Q: What surface does this binder cover? The target is an amidase domain-containing protein from a Chloroflexota bacterium, possibly just one domain of it, and the design is a 65-residue minibinder.

Target: MNKSELPFLSATVLSKLLAAKEVSPVEATEAYLERIQSLDSTIRAFVTVTAETALVSAKQSEQEIVKGDHRGPMHGIPVAVKDQIYTKGVLTTGGSPVFGDFVPAFDATVVENLRKSGAVMLGKLNMTEFATSGLFTSV

Starting design: SRYVVLFNDKFEVWGWAFESARFFNVADLEHPAVDAEVGDEFAILLIRDSEGRYFLRRVPLDENN

Co-folded model of the target and the binder:
């Protein structure tokens, strides 16, 4: 599978490839981050891209899967959440300059559950209507 | 919430059920879903057609689908 094709796979297809170790969470995360970088200067769908922490999380997920500690079908899947959703340690503005420096001390329940499932958090979305790749949650 | 909704530019809308740890199909659309409001039994999808018009679709969240 060509790395550049990974962002266009459905969640279920990508999940099967990750579980079979045919694709690593690091490869998948890199593919999504590269696509975001190539498109987001024009579209500006992301308020915050958390590339460094995403790659750290992807590496951890990779190591867990290789050891056989697979957390289920979401393990290693790159996701992003809307910027109003509290994400611990990550700028959370709700897309508003009024709250432009707010960093929550805790996760919203949905983010906590995504982390427990082993999902890889890519960042915070301003508008999902311009997302051209990646898996996005709306809560 | 029991679910999150996942979508990309392939017009497929998938759900993820945290408790049962499974993916399920929510909708197959002719236009992309660009946002959703997710409840326990239904989601409201915001869909953008090819002419840039927005409309809402209420869809059930059935993890057995």
């Amino acid at each position: 599978m060509n790395k550049s094709e990974l962002p266009f796979l459905s969640a279920t297809v990508l999940s099967k490839l990750l579980a079979a170790k045919e694709v690593s969470p690091v490869e998948a995360t890199e593919a999504y981050l590269e696509r975001i970088q190539s498109l987001d200067s024009t579209i500006r769908a992301f308020v915050t891209v958390t590339a460094e922490t995403a790659l750290v999380s992807a590496k951890q997920s990779e190591q867990e899967i290789v050891k056989g500690d697979h957390r289920g079908p979401m393990h290693g899947i790159p996701v992003a959440v809307k910027d109003q959703i509290y994400t611990k340690g990550v700028l959370t503005t709700g897309g508003s300059p009024v709250f432009g420096d707010f960093v929550p001390a805790f996760d919203a329940t949905v983010v906590e559950n995504l982390r427990k499932s082993g999902a890889v958090m890519l960042g915070k979305l301003n508008m999902t209507e311009f997302a051209t790749s990646g898996l996005f949650t709306s809560v | 919430s029991r679910y999150v909704v996942l979508f990309n530019d392939k017009f497929e809308v998938w759900g993820w059920a945290f408790e049962s740890a499974r993916f399920f199909n929510v909708a197959d659309l002719e236009h992309p879903a660009v946002d959703a409001e997710v409840g326990d039994e239904f989601a409201i999808l915001l869909i953008r057609d090819s002419e840039g018009r927005y409309f809402l679709r209420r869809v059930p969240l059935d993890e057995n689908n």

A: The binder lays its strands and loops across a patch of target helices, loops and short strands, where hydrophobic side chains mix with polar and positively charged ones. All structures and binding effects described here are computed predictions, not measurements.

Q: The first step is F23L. What does that phenylalanine touch?

A: Binder F23, in the third strand, rests against target A11, T12, P73 and M74. With leucine, the design is predicted to bind more weakly, so F23 stays. No reliable pose emerges, but leucine probably cannot cover this patch as a broad ring does.

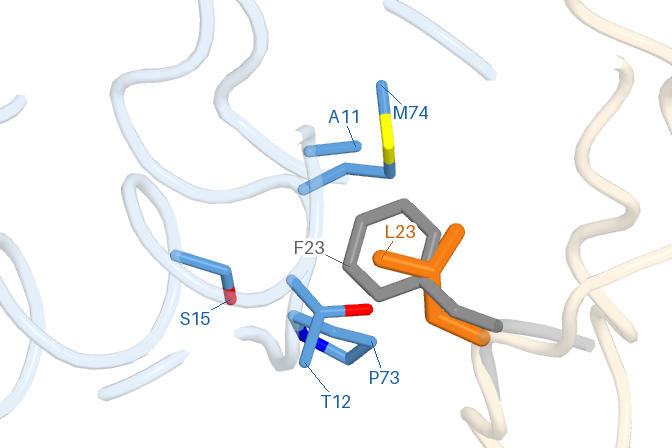
Binder F23L beside target A11, T12, P73 and M74, with the old side chain gray, the new one orange and target residues blue. Here and below, any dashes link polar atoms that lie close in one sampled model; some don't hold up in repeat predictions, and the text doesn't count them.

Q: What about N8D, in the first strand?

A: Binder N8 only grazes target P7, F8, L9 and G134. Predicted binding is about the same, and the edit is not kept. Aspartate brushes target L9, S10, A11, G134 and L135, while binder D9 loses its salt bridge to target R35. The added charge seems to find no partner.

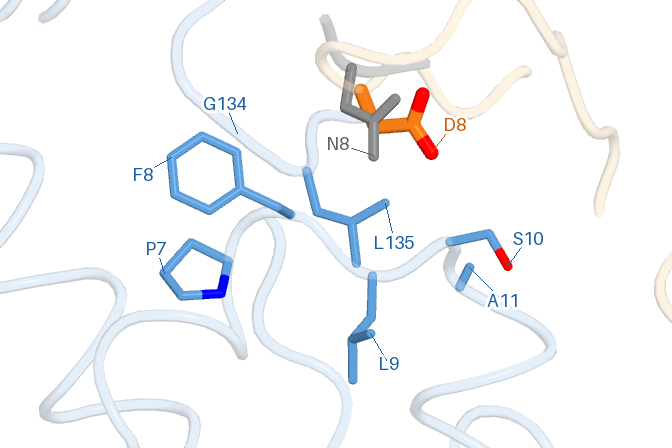
Binder N8D near target P7 through A11, G134 and L135.

Q: And F23N?

A: This again replaces the ring lying on target A11, T12, P73 and M74. The variant is predicted to bind more weakly and is dropped. Its placement is uncertain, but with both a greasy and a polar replacement falling short, the ring's size and shape likely matter.

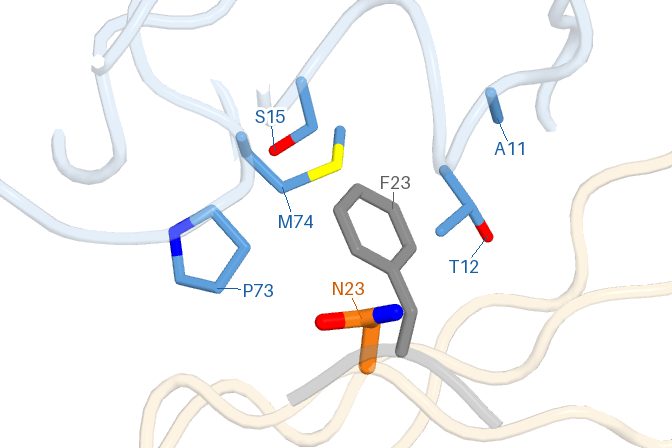
Binder F23N with target A11, T12, S15, P73 and M74.

Q: What does L6Y do?

A: Binder L6, in the first strand, lightly contacts target A11, M74, L135, F136 and T137. The tyrosine version is predicted to bind more weakly, so leucine remains. There is no dependable pose to inspect; a longer, rigid side chain ending in a hydroxyl may fit this largely hydrophobic space poorly.

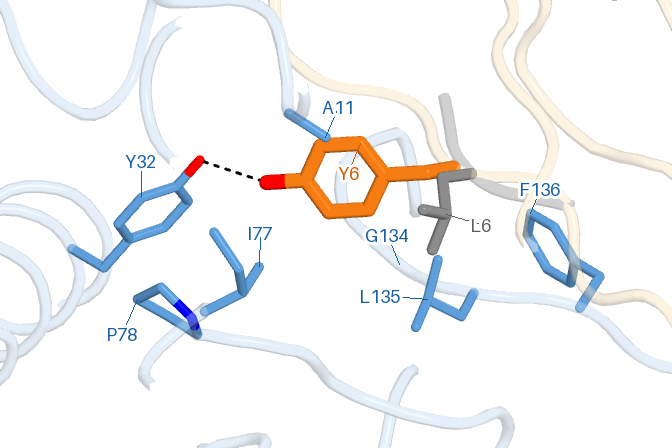
Binder L6Y among target A11, Y32, I77, L135 and F136.

Q: How does A21V fare, in the third strand?

A: Binder A21 just reaches target P73. With valine, the design is predicted to bind far more weakly, and alanine is retained. The complex cannot be modelled with confidence, so it is only a guess that branching next to the backbone crowds this spot or distorts the binder.

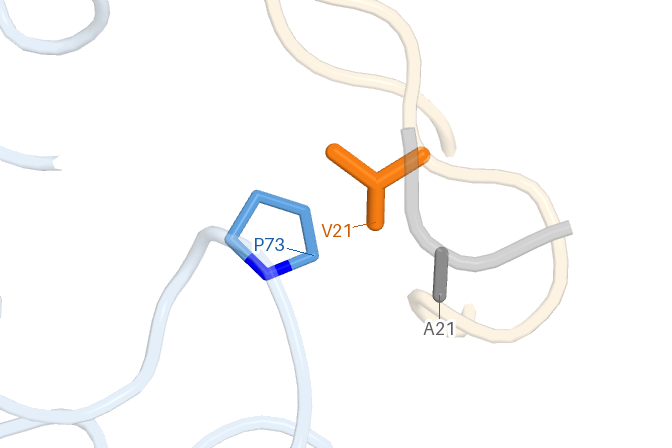
Binder A21V next to target P73.

Q: What happens with D35H?

A: Binder D35, in the fourth strand, forms a salt bridge with target K82. Predicted binding hardly moves, and the start remains the best design so far. Histidine hydrogen-bonds to the same lysine and leans against it, which may make up for the lost charge pair.

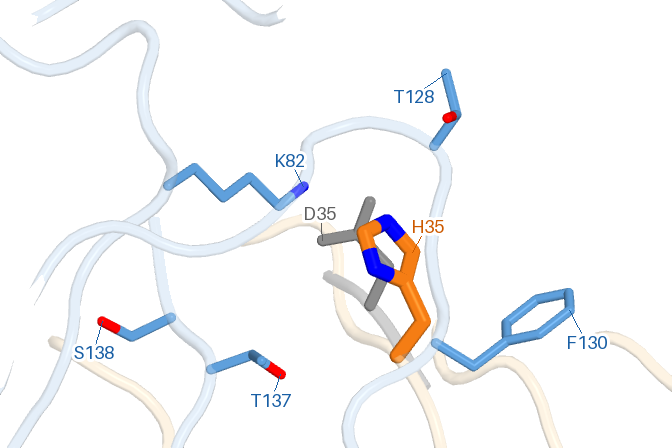
Binder D35H with target K82, T128, T137 and S138.

Q: The next step is F7Q. Where does that residue sit?

A: Binder F7 is in the first strand, in glancing contact with target G134, L135, F136 and S138. The glutamine variant is predicted to bind more tightly and becomes the best design so far. Q7 packs against target F136, and its neighbours engage too: binder L6 meets target M74, while binder N8 rests on target L9 and hydrogen-bonds to the backbone of target F8. Replacing a bulky, little-used ring may let the whole strand settle closer.

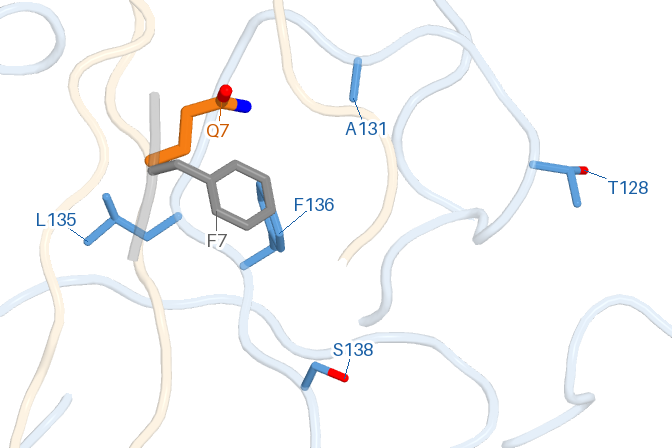
Binder F7Q near target A131, L135, F136 and S138.

Q: With Q7 in place, what does F11L do?

A: Binder F11, in the second strand, has no lasting contact with the target. Even so, the variant is predicted to bind more weakly and is set aside. Leucine makes no steady contact either, but the binder shifts. Its E12 gains hydrogen bonds to target A11 and T12, while its N8 lets go of target F8 and L9, and its D9 loses a backbone hydrogen bond with target P7. F11 may support the binder shape that positions those residues.

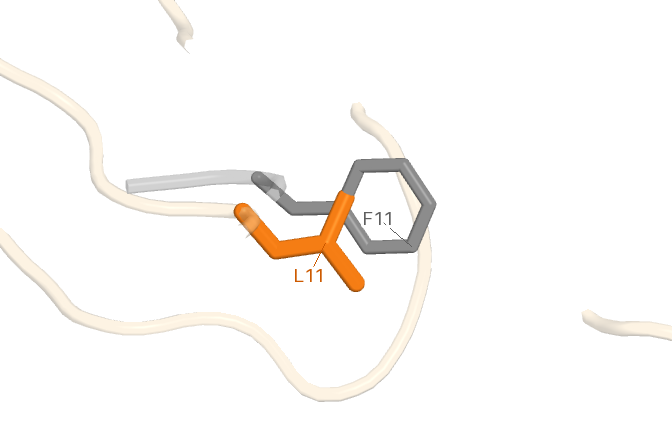
Binder F11L, with the old binder laid onto the new pose and no target residue close enough to draw.

Q: And W14T, farther along that strand?

A: Binder W14 lies against target S10 and T12. With threonine, the design is predicted to bind far more tightly, and the edit is carried forward. T14 sits against target A11, and binder E37 gains a salt bridge to target K82, though binder L6 loses its contact with target M74. The large indole probably hinders close seating where the target helix begins.

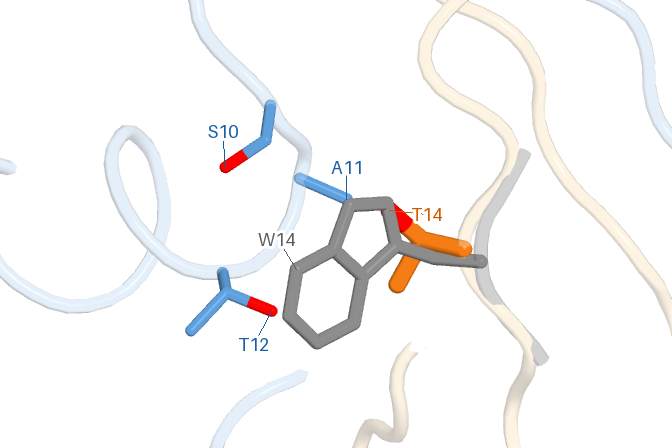
Binder W14T beside target S10, A11 and T12.

Q: What comes of N8F on this background?

A: Binder N8 now packs against target F8 and L9 and hydrogen-bonds to their backbone. The phenylalanine variant is predicted to bind far more weakly, so N8 stays. The ring reaches target S10, A11 and I77 but cannot supply those hydrogen bonds, and binder D9 loses its hold on target P7 and its packing against target R35. New hydrophobic contact apparently does not repay the disruption of this polar anchor.

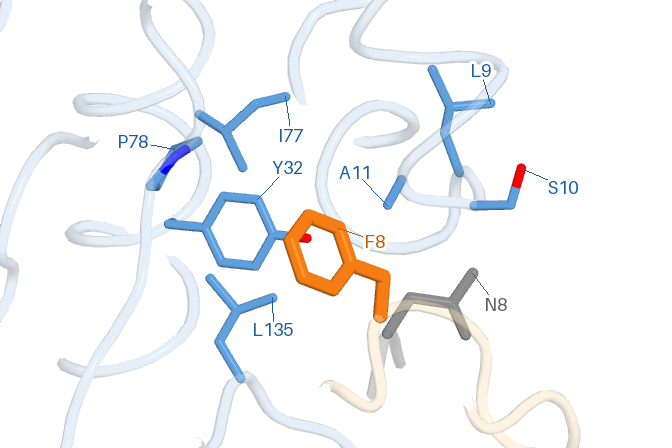
Binder N8F among target L9, S10, A11, Y32 and I77.

Q: How about T14E?

A: Binder T14 touches target A11. The glutamate version is predicted to bind more tightly, making it the best design so far. E14 packs against target S10 and A11, and hydrogen-bonds to the backbone of A11 and T12 and to the T12 side chain. The first turn of a helix exposes backbone NH groups, so a carboxylate is likely a good match here.

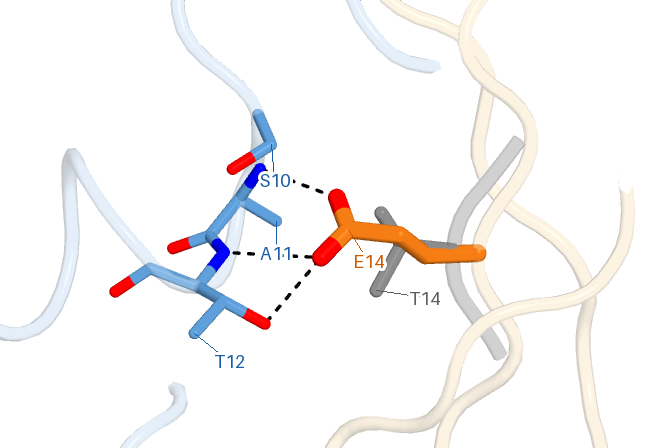
Binder T14E with target S10, A11 and T12.

Q: What does V4I change in the first strand?

A: Binder V4 rests on target T137. Predicted binding is essentially unchanged, so valine is kept. Isoleucine contacts target S138 and V139, and backbone hydrogen bonds appear from binder V5 to target S138 and from binder Q7 to target F136. The contacts do not explain why these additions bring no gain.

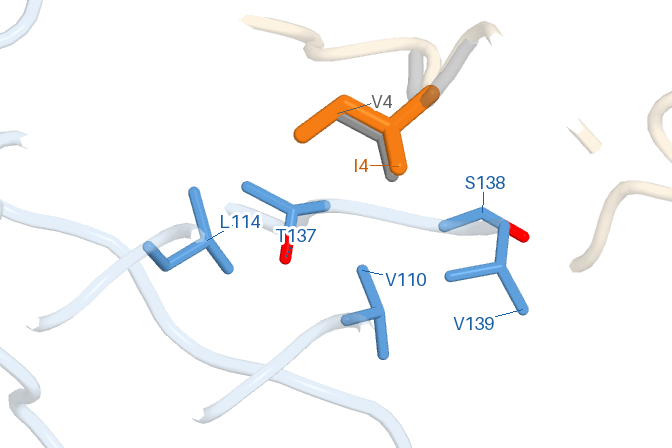
Binder V4I near target V110, L114, T137, S138 and V139.

Q: And A21P?

A: Binder A21 still skims target P73. The proline variant is predicted to bind about as tightly and is not adopted. Proline makes the same faint contact, while binder D35 loses its packing against target M127. Since proline is tolerated where valine is not, shape or backbone preference may count for more than size alone.

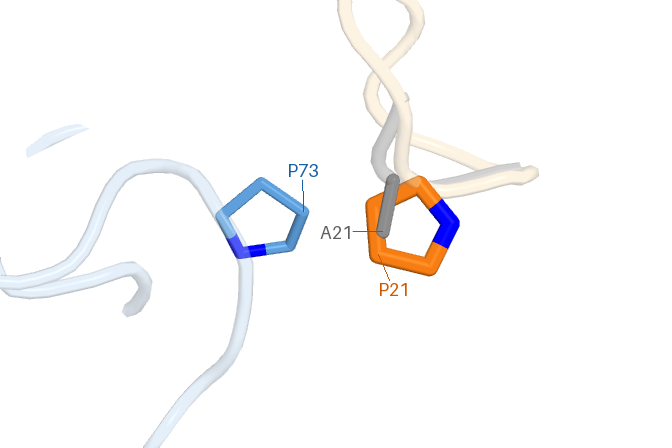
Binder A21P beside target P73.

Q: What is the effect of E12F, in the second strand?

A: Binder E12 has only marginal contact with target F8, L9 and S10. Predicted binding stays level, and glutamate remains. The ring lies against target S10, a small polar residue that probably offers it little hydrophobic surface.

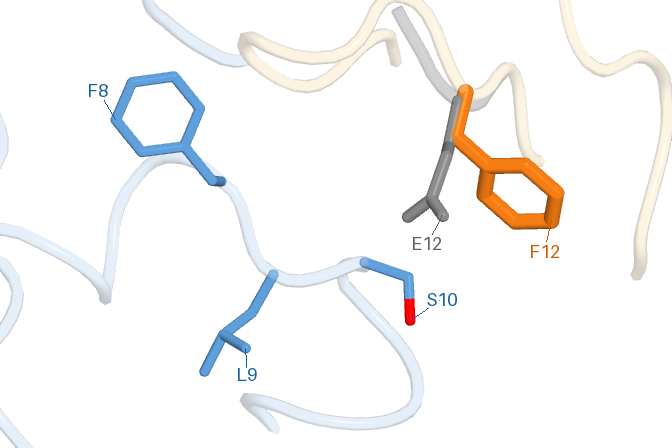
Binder E12F with target F8, L9 and S10.

Q: How does E14Y turn out?

A: Binder E14 contacts target S10 and A11 and hydrogen-bonds to A11 and T12. With tyrosine, the design is predicted to bind far more weakly, so E14 is retained. Tyrosine still touches S10 and A11, but the hydrogen bonds vanish, as does the packing of binder N8 against target L9 and binder D35 against target M127. As with tryptophan, aromatic bulk seems ill suited to this helix end.

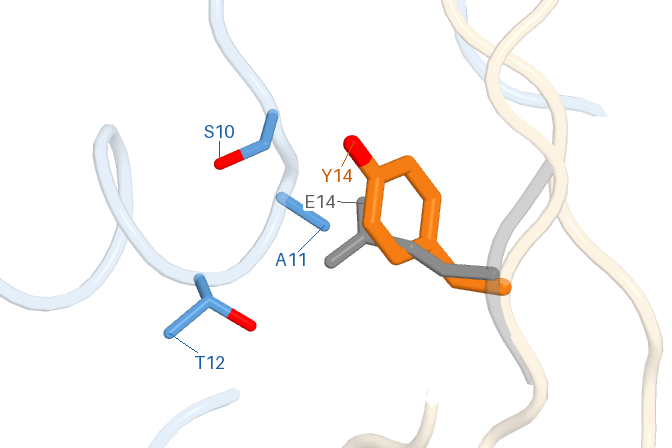
Binder E14Y next to target S10, A11 and T12.

Q: What about E37W, in the fourth strand?

A: In the best design so far, binder E37 merely brushes target S138 and V139. Predicted binding is much the same, and the edit is left out. Tryptophan only grazes target K82, suggesting that neither side chain contributes much in this setting.

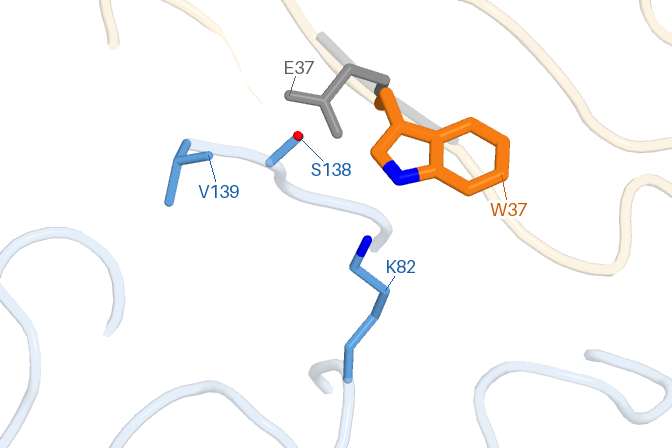
Binder E37W near target K82, S138 and V139.

Q: Which design is best overall?

A: The one carrying F7Q and W14E, the latter reached by way of threonine. It is predicted to bind far more tightly than the start, and its interface is modelled with confidence.

Final design: SRYVVLQNDKFEVEGWAFESARFFNVADLEHPAVDAEVGDEFAILLIRDSEGRYFLRRVPLDENN

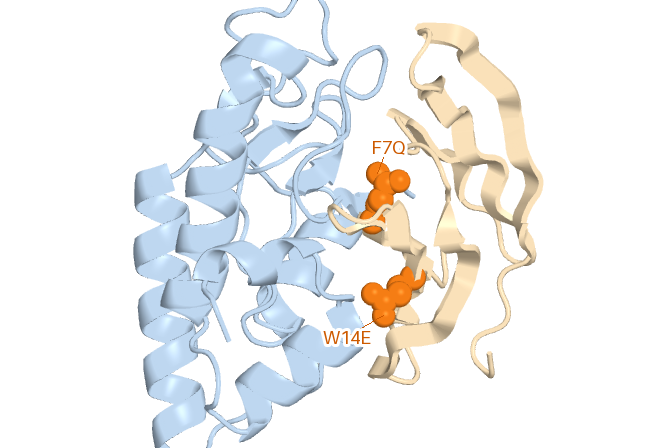
The whole final complex, with the target pale blue, the binder pale orange and the side chains changed by F7Q and W14E as orange spheres.

Q: So what does this target want from a binder?

A: The predictions favor polar side chains where the target's backbone is exposed: glutamate at binder position 14 for target A11 and T12, and asparagine at position 8 for target F8 and L9. Alongside, binder D9 holds target P7 and pairs with target R35, and glutamine is preferred to phenylalanine at position 7, against target F136.

They also favor phenylalanine at binder position 23, over target A11, P73 and M74, and leucine at position 6, against target L135 and T137. Binder W16 covers target P73 and M74, binder F18 meets target V110, N113 and L114, and binder A36 and V38 hydrogen-bond to target S138 and V139, though no edit tests those four positions. At binder position 35, either aspartate or histidine can partner target K82.

The predictions argue against aromatic rings at binder positions 8 and 14, tyrosine at 6, valine at 21, and shrinking F23 or F11, even though F11 has no steady target contact. Adding rings at the lightly engaged positions 12 and 37 brings no expected benefit.